Engineer: The target is a PLAT domain-containing protein from Streptomyces.

Target sequence: MDAYEGDGSHSKFIGSETAFITTGTHKKFQAPGKRWYRLDITCDTQGVDELTLTLSRGSKEQAYAIGCGDTEADQFNIPPGGTFTVQVDPVKDGTGLVKWRLNTVAEDNVDGCNDDIDGCDG

Starting minibinder: GLDASKLNDEQMKKALKIIKALYDGGEDESEDEDDDEETRELKKIAREQYRKLMNDPNAGLWKDLLEDV

Computed backbone of the complex, before any changes:
């Protein structure tokens, strides 16, 4: 028997980017196949209470308020379903940095309602 | 002059590398007489962002934010 269990932690790094909050970010990701993705957002700002993150795919979108200046990244899960967009709105005259990081996540590591594009409607 | 809200991708990456150099070295990044005008403007932007944010006590977060720069 040569079946080594591929563990559910086979995540692959897709990319990351740090930007000034005055510019924000707008990225489109080709998401082929049956992969789940996990997006981590971190930021530090001055004089700005929150940033707006929008996750979208086709006609669906969900906006989130991102608090900055703490050590915990906000995490978002994106289900399989093709191309999706990550946008952080620019903040005119803002001071600060925002960083996103995207990885694939094995389906076995995603539980319950973890679709952050549709949101979890109760 | 350059406006921080209108930097293109290449200009932003350059300004971020300047911030990282300030953060990593802790030394004053002096102006080089050979810098062109764009580089001088980007250094101004980077120093102002760095100065404002380093008054924020959350310095540990910056190590992570600049990790990929």
């Amino acid at each position: 028997m040569d079946a080594y269990e591929g563990d559910g932690s086979h995540s692959k790094f897709i990319g990351s980017e740090t930007a000034f909050i005055t510019t924000g970010t707008h990225k489109k990701f080709q998401a082929p196949g049956k992969r789940w993705y996990r997006l981590d957002i971190t930021c530090d700002t001055q004089g700005v209470d929150e940033l707006t993150l929008t996750l979208s795919r086709g006609s669906k979108e969900q906006a989130y308020a991102i608090g900055c200046g703490d050590t915990e990244a906000d995490q978002f899960n994106i289900p399989p379903g093709g191309t999706f967009t990550v946008q952080v709105d620019p903040v005119k005259d803002g001071t600060g940095l925002v960083k996103w990081r995207l990885n694939t996540v094995a389906e076995d590591n995603v539980d319950g309602c973890n679709d952050d594009i549709d949101g979890c409607d109760g | 002059g350059l406006d921080a809200s209108k930097l293109n991708d290449e200009q932003m990456k350059k300004a971020l590398k300047i911030i990282k150099a300030l953060y990593d070295g802790g030394e004053d990044e002096s102006e080089d007489e050979d810098d062109d005008e764009e580089t001088r403007e980007l250094k101004k932007i980077a120093r102002e962002q760095y100065r404002k944010l380093m008054n924020d006590p959350n310095a540990g977060l910056w190590k992570d934010l600049l990790e990929d720069v």

Analyst: Every structure and outcome here is a computational prediction, with no experiment to confirm it.

Engineer: What does Q49I, in the binder's second helix, do?

Analyst: Predicted affinity stays about level, so the starting design remains the current lead. Isoleucine keeps glutamine's packing against target F20 and T95 but cannot form its hydrogen bond to the backbone of target G96. Binder K52 and L53 pick up contacts with target Q46, which may offset the loss.

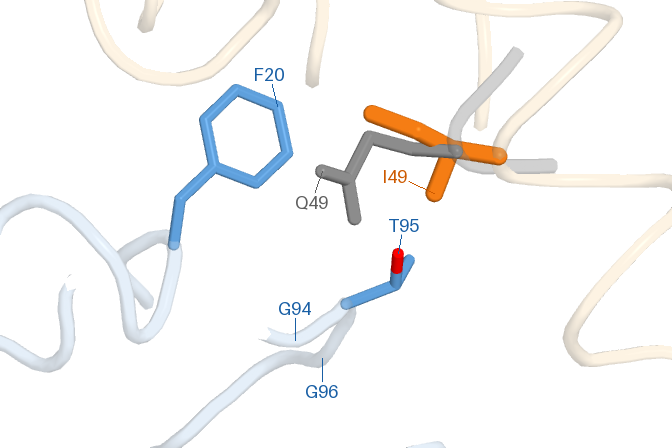
Q49I beside target F20, G94, T95 and G96, with the old side chain gray, the new one orange and target residues blue. Dashes in these pictures mark polar contacts in a single prediction; the description keeps to bonds found in a majority of the models.

Engineer: And L16W, in the first helix?

Analyst: Predicted affinity falls sharply, and the change is dropped. Leucine rests against target T18 and F20, whereas the tryptophan mutant has no reliable placement on the target. The double ring is probably too bulky for the space against this strand.

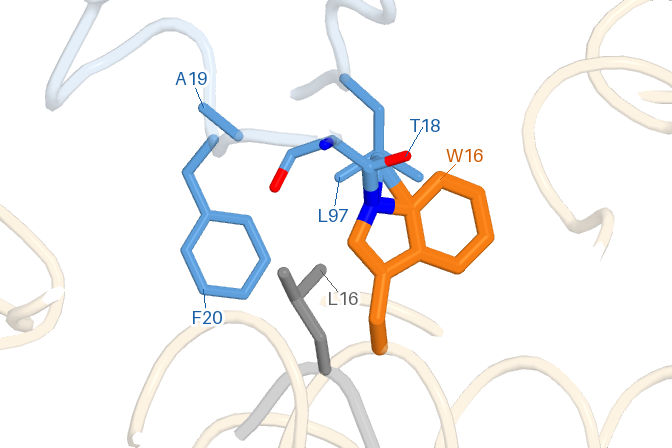
L16W with target T18, A19, F20 and L97.

Engineer: What about E41A, in the second helix?

Analyst: The predicted effect is neutral, and glutamate stays. Neither side chain makes a consistent contact with the target, so removing this charge appears to matter little to the interface.

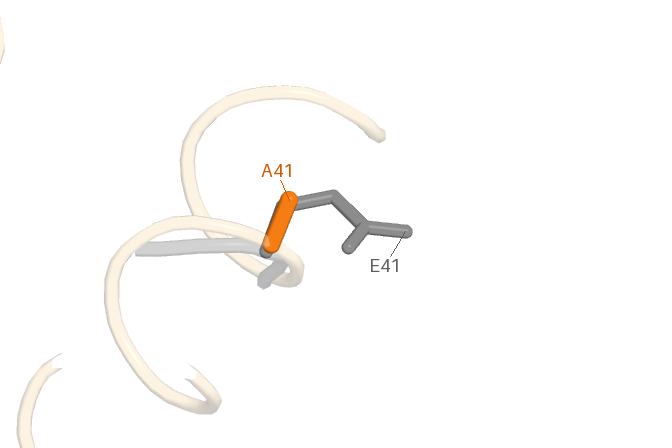
E41A, with no target residue near enough to be drawn.

Engineer: How does D64G, in the third helix, fare?

Analyst: It is predicted to improve binding, and this mutant becomes the current lead. Aspartate has a backbone hydrogen bond to target K99, while glycine makes no stable contact. Elsewhere, binder D9 gains a salt bridge to target K27, and binder L66 meets target L97. Binder W62 now bonds to target D44 through a backbone hydrogen bond, and binder L53 and N58 lose contacts with target T45 and G69, respectively.

These scattered shifts don't clearly explain the gain. One possibility is that an acidic side chain is unwelcome here, on a target surface that already carries D40 and D44.

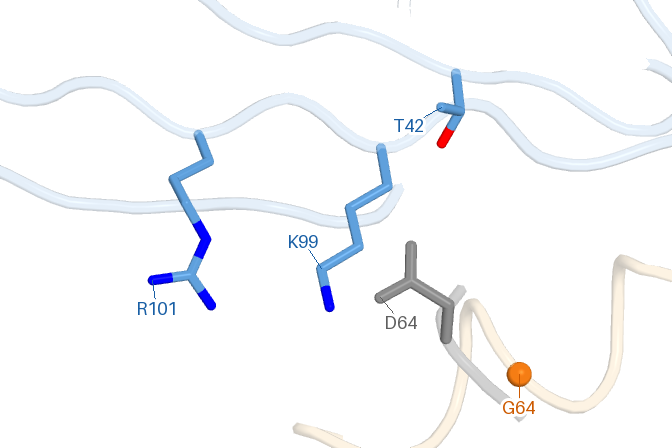
D64G near target T42, K99 and R101.

Engineer: With G64 in place, what comes of L61N in the same helix?

Analyst: Predicted binding is essentially unchanged, so leucine is retained. It lies against target D44, G69, D70 and T71, mostly loop residues. The polar asparagine gives up that packing and keeps only the backbone hydrogen bond to target D44, which suggests that the packing contributes little.

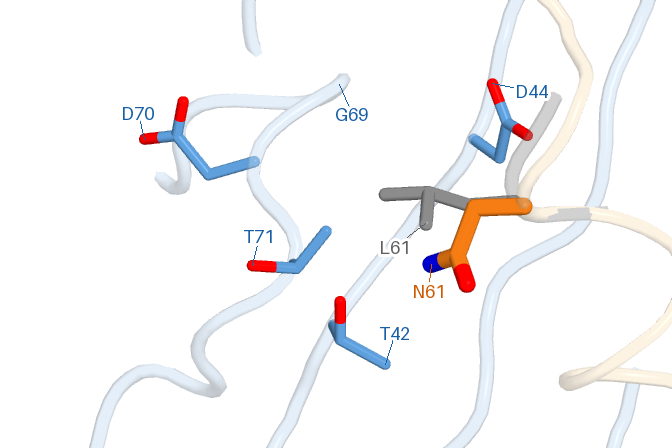
L61N with target T42, D44, G69, D70 and T71.

Engineer: Back in the first helix, what does L16M do?

Analyst: Predicted affinity rises, and M16 joins G64 in the current lead. Methionine preserves leucine's contacts with target T18 and F20 and extends to target A19 and L97. Its unbranched, flexible side chain probably follows the surface of these strands in a way that tryptophan's rigid ring cannot.

Binder I45 also reaches target F20, binder L53 returns to target T45, and binder W62 recovers its original hydrogen bond to target D44 in place of the backbone one. Binder L65 loses touch with target C43.

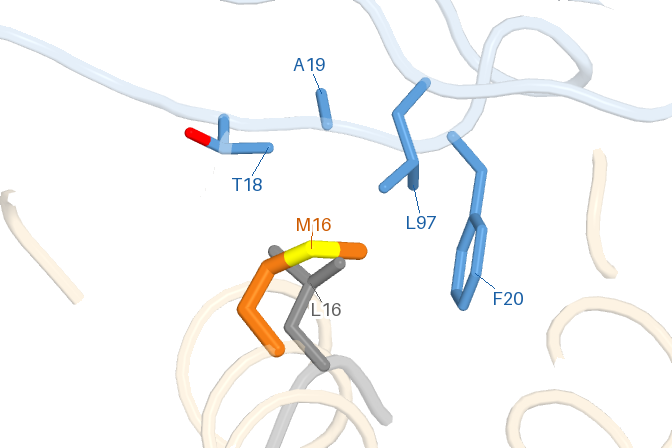
L16M beside target T18, A19, F20 and L97.

Engineer: What happens with Q49L, in the second helix?

Analyst: This mutant is far less likely to bind, by the model, and is set aside. In the current lead, glutamine touches target F20 and T95 and hydrogen-bonds to the backbone of target G94 and G96. With leucine, no dependable complex emerges. Losing the amide's bonds may contribute, but isoleucine also lacks them and is tolerated in the starting design. Side-chain shape or the intervening changes could account for the difference; the contacts don't settle it.

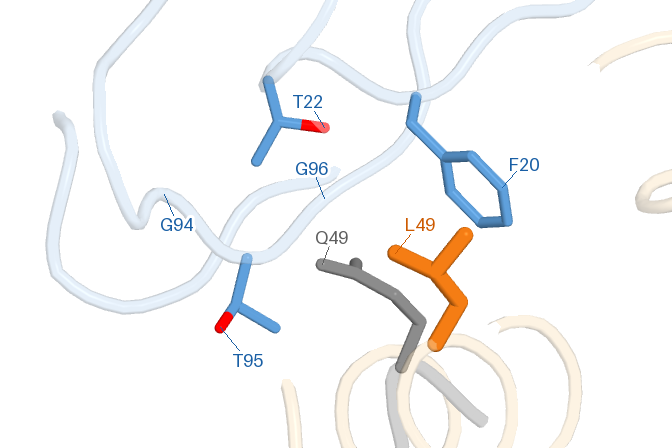
Q49L laid onto the earlier design's pose, with target F20, T22, G94, T95 and G96.

Engineer: And L66Y, in the third helix?

Analyst: It is predicted to weaken binding severely, so leucine stays. Binder L66 makes a nonpolar contact with target L97, and the tyrosine mutant has no trustworthy bound arrangement. A larger, rigid ring with a polar tip may fit poorly there, though no specific clash can be identified.

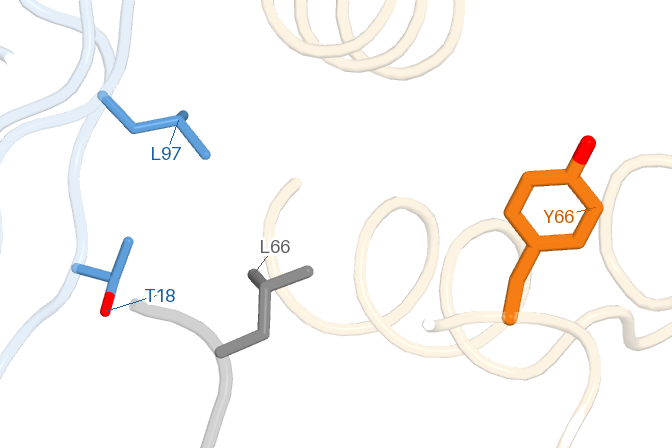
L66Y overlaid on the earlier design's pose, near target T18 and L97.

Engineer: What does M16Y do in the first helix?

Analyst: The predicted effect is strongly negative, and the current lead keeps methionine. Where M16 spans target T18, A19, F20 and L97, tyrosine leaves the binder's position uncertain. Together with the tryptophan result, this suggests a site that accepts aliphatic chains but has no room for a large aromatic ring.

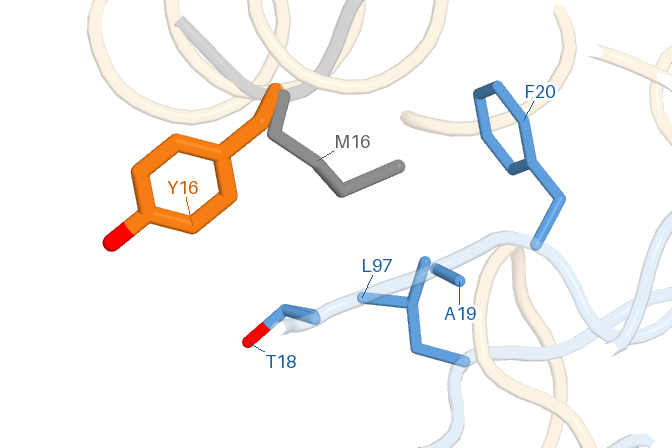
M16Y placed on the earlier design's pose, with target T18, A19, F20 and L97.

Engineer: How about L65D, in the third helix?

Analyst: Predicted affinity falls steeply, and the change is discarded. Leucine sits against target T42, D44 and L97, with a backbone hydrogen bond to target T18. The aspartate mutant cannot be placed with confidence. It likely pays both for removing nonpolar surface and for putting a negative charge beside target D44.

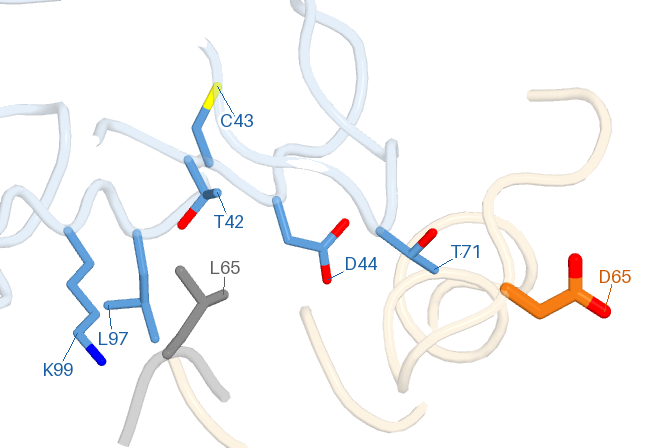
L65D on the earlier design's pose, among target T42, C43, D44, T71, L97 and K99.

Engineer: What follows from W62E, about a turn earlier?

Analyst: That is predicted to impair binding greatly, so tryptophan remains. Its ring can both donate a hydrogen bond and cover nonpolar surface, and here it bonds to target D44 and leans on target L97. Glutamate yields no convincing complex, plausibly because it fills neither role and would repel target D44.

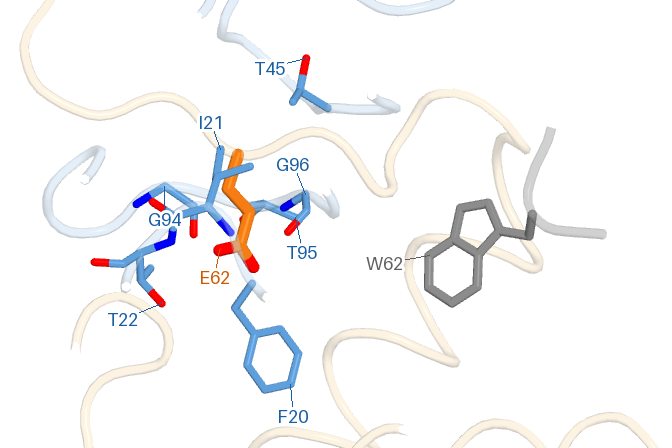
W62E superimposed on the earlier design's pose, with target F20, I21, T22, T45, G94, T95 and G96.

Engineer: And E67D, at the end of that helix?

Analyst: Predicted affinity hardly moves, and the current lead is unchanged. By this stage glutamate only grazes target K99, and aspartate does the same. Shortening the side chain while preserving its charge seems to disturb little.

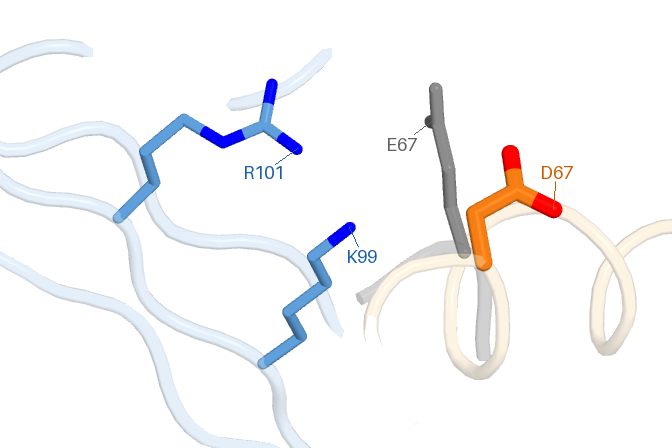
E67D near target K99 and R101.

Engineer: What does G64Y do, in the same helix?

Analyst: It is predicted to strengthen binding, so the current lead now carries Y64 with M16. In the preceding lead, glycine has a backbone hydrogen bond to target K99. Tyrosine keeps it and adds packing against target T42 and K99. Binder E67 gains a salt bridge to target R101, and binder D56 no longer sits close to the like-charged target D44, although binder L65 also loses its contact with that residue.

The ring probably covers surface that glycine leaves open, such as threonine's methyl group and lysine's hydrocarbon stem. Like glycine, it also avoids the original aspartate's charge.

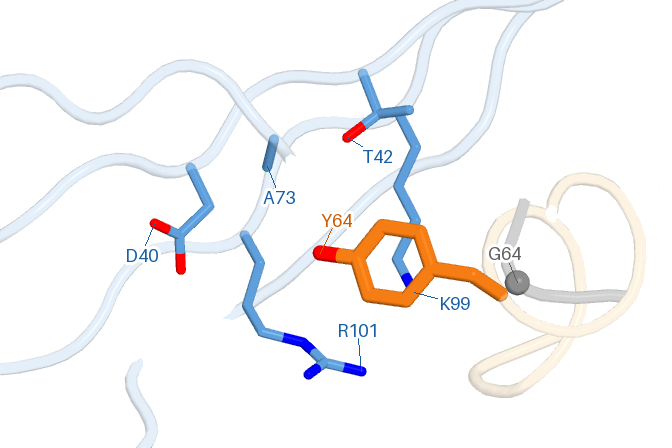
G64Y with target D40, T42, A73, K99 and R101.

Engineer: On that background, how does E67M fare?

Analyst: The mutant is about as likely to bind, by the model, and is not carried forward. Methionine trades the salt bridge with target R101 for packing against it. It also gains a backbone hydrogen bond to target K99, while binder Y64 loses its own. These exchanges may roughly cancel, so a negative charge seems optional here.

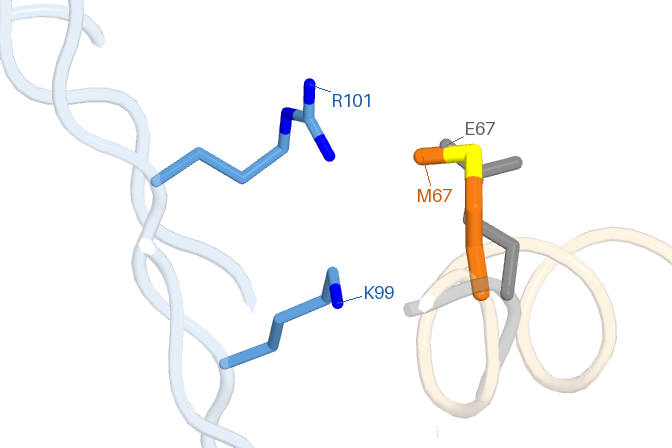
E67M beside target K99 and R101.

Engineer: What about Q49E, in the second helix?

Analyst: Predicted affinity falls, and glutamine is kept. Glutamate still touches target F20 but loses the hydrogen bonds to the backbone of target G94 and G96. The side chains are similar in shape, yet only glutamine's amide can donate to backbone carbonyls, which is a likely explanation. Binder S5 gains a contact with target T22, while binder L7 and L61 lose theirs with target T23 and T71, respectively.

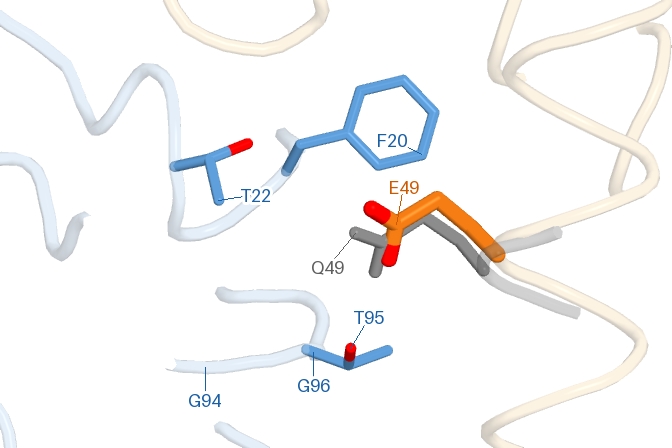
Q49E with target F20, T22, G94, T95 and G96.

Engineer: And Q49F, at the same position?

Analyst: The predicted effect is negative, so Q49 stays. Phenylalanine spreads over target F20, T95, G96 and L97 but forfeits glutamine's bonds to the target backbone. Among other shifts, binder A4 and L7 lose backbone hydrogen bonds to target T22 and T23, and binder D56 again approaches the like-charged target D44. Broader packing apparently does not repay those costs.

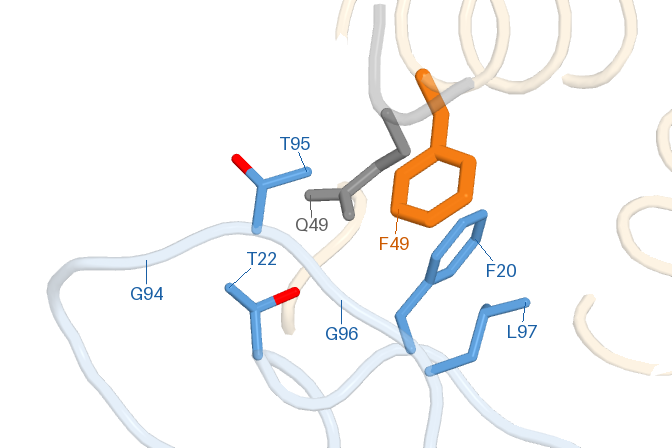
Q49F among target F20, T22, G94, T95, G96 and L97.

Engineer: What does L61V do in the third helix?

Analyst: Predicted binding holds about steady, and the current lead stands. Leucine touches target D44, G69 and T71, while the shorter valine touches target D70 and T71. As with asparagine, the precise packing against this loop seems unimportant.

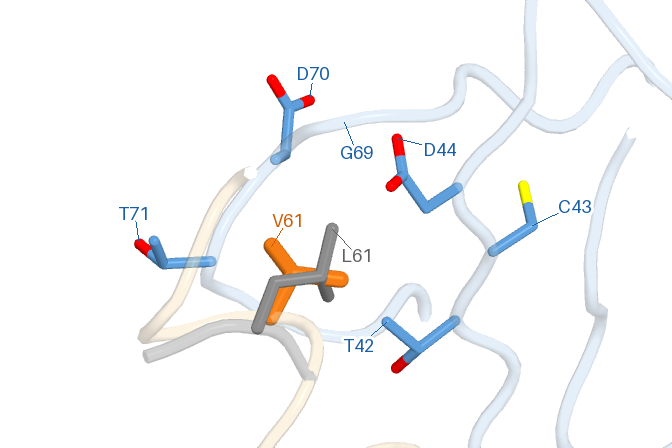
L61V near target T42, C43, D44, G69, D70 and T71.

Engineer: Which design is best overall?

Analyst: The one carrying L16M and D64Y, the latter reached by way of glycine. Its predicted binding is far better than the starting design's, and its interface is modelled with confidence.

Final sequence: GLDASKLNDEQMKKAMKIIKALYDGGEDESEDEDDDEETRELKKIAREQYRKLMNDPNAGLWKYLLEDV

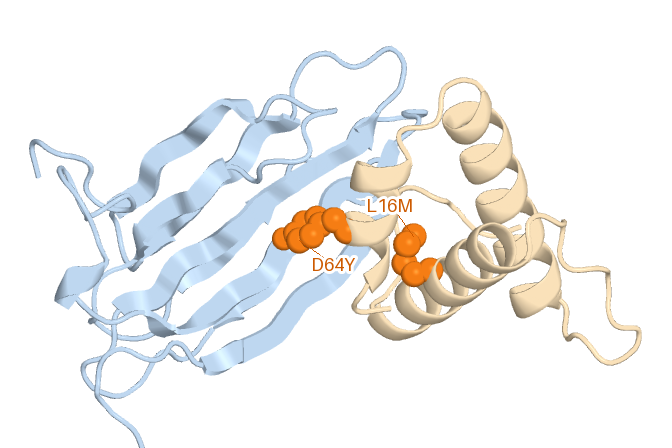
The whole final complex, with the target pale blue, the binder pale orange and the changed side chains, M16 and Y64, as orange spheres.

Engineer: What does this target want from a binder?

Analyst: The predictions favor nonpolar cover around target F20, supplied by binder L7, M12, A15, M16, I19 and I45. Of these, only position 16 is varied, and it favors flexible methionine over leucine, with tryptophan and tyrosine strongly disfavored. At binder position 49, glutamine is the safest choice, with an amide that bonds to the backbone of target G94 and G96. Leucine, glutamate and phenylalanine are predicted to weaken binding, though isoleucine is neutral in the starting design.

In the binder's third helix, the predictions favor W62 against target D44 and L97, tyrosine at 64 against target T42 and K99, and leucines at 65 and 66. They argue against glutamate at 62, aspartate at 64 or 65, and tyrosine at 66. Binder positions 41, 61 and 67 tolerate the replacements tried, so they appear to offer the most freedom.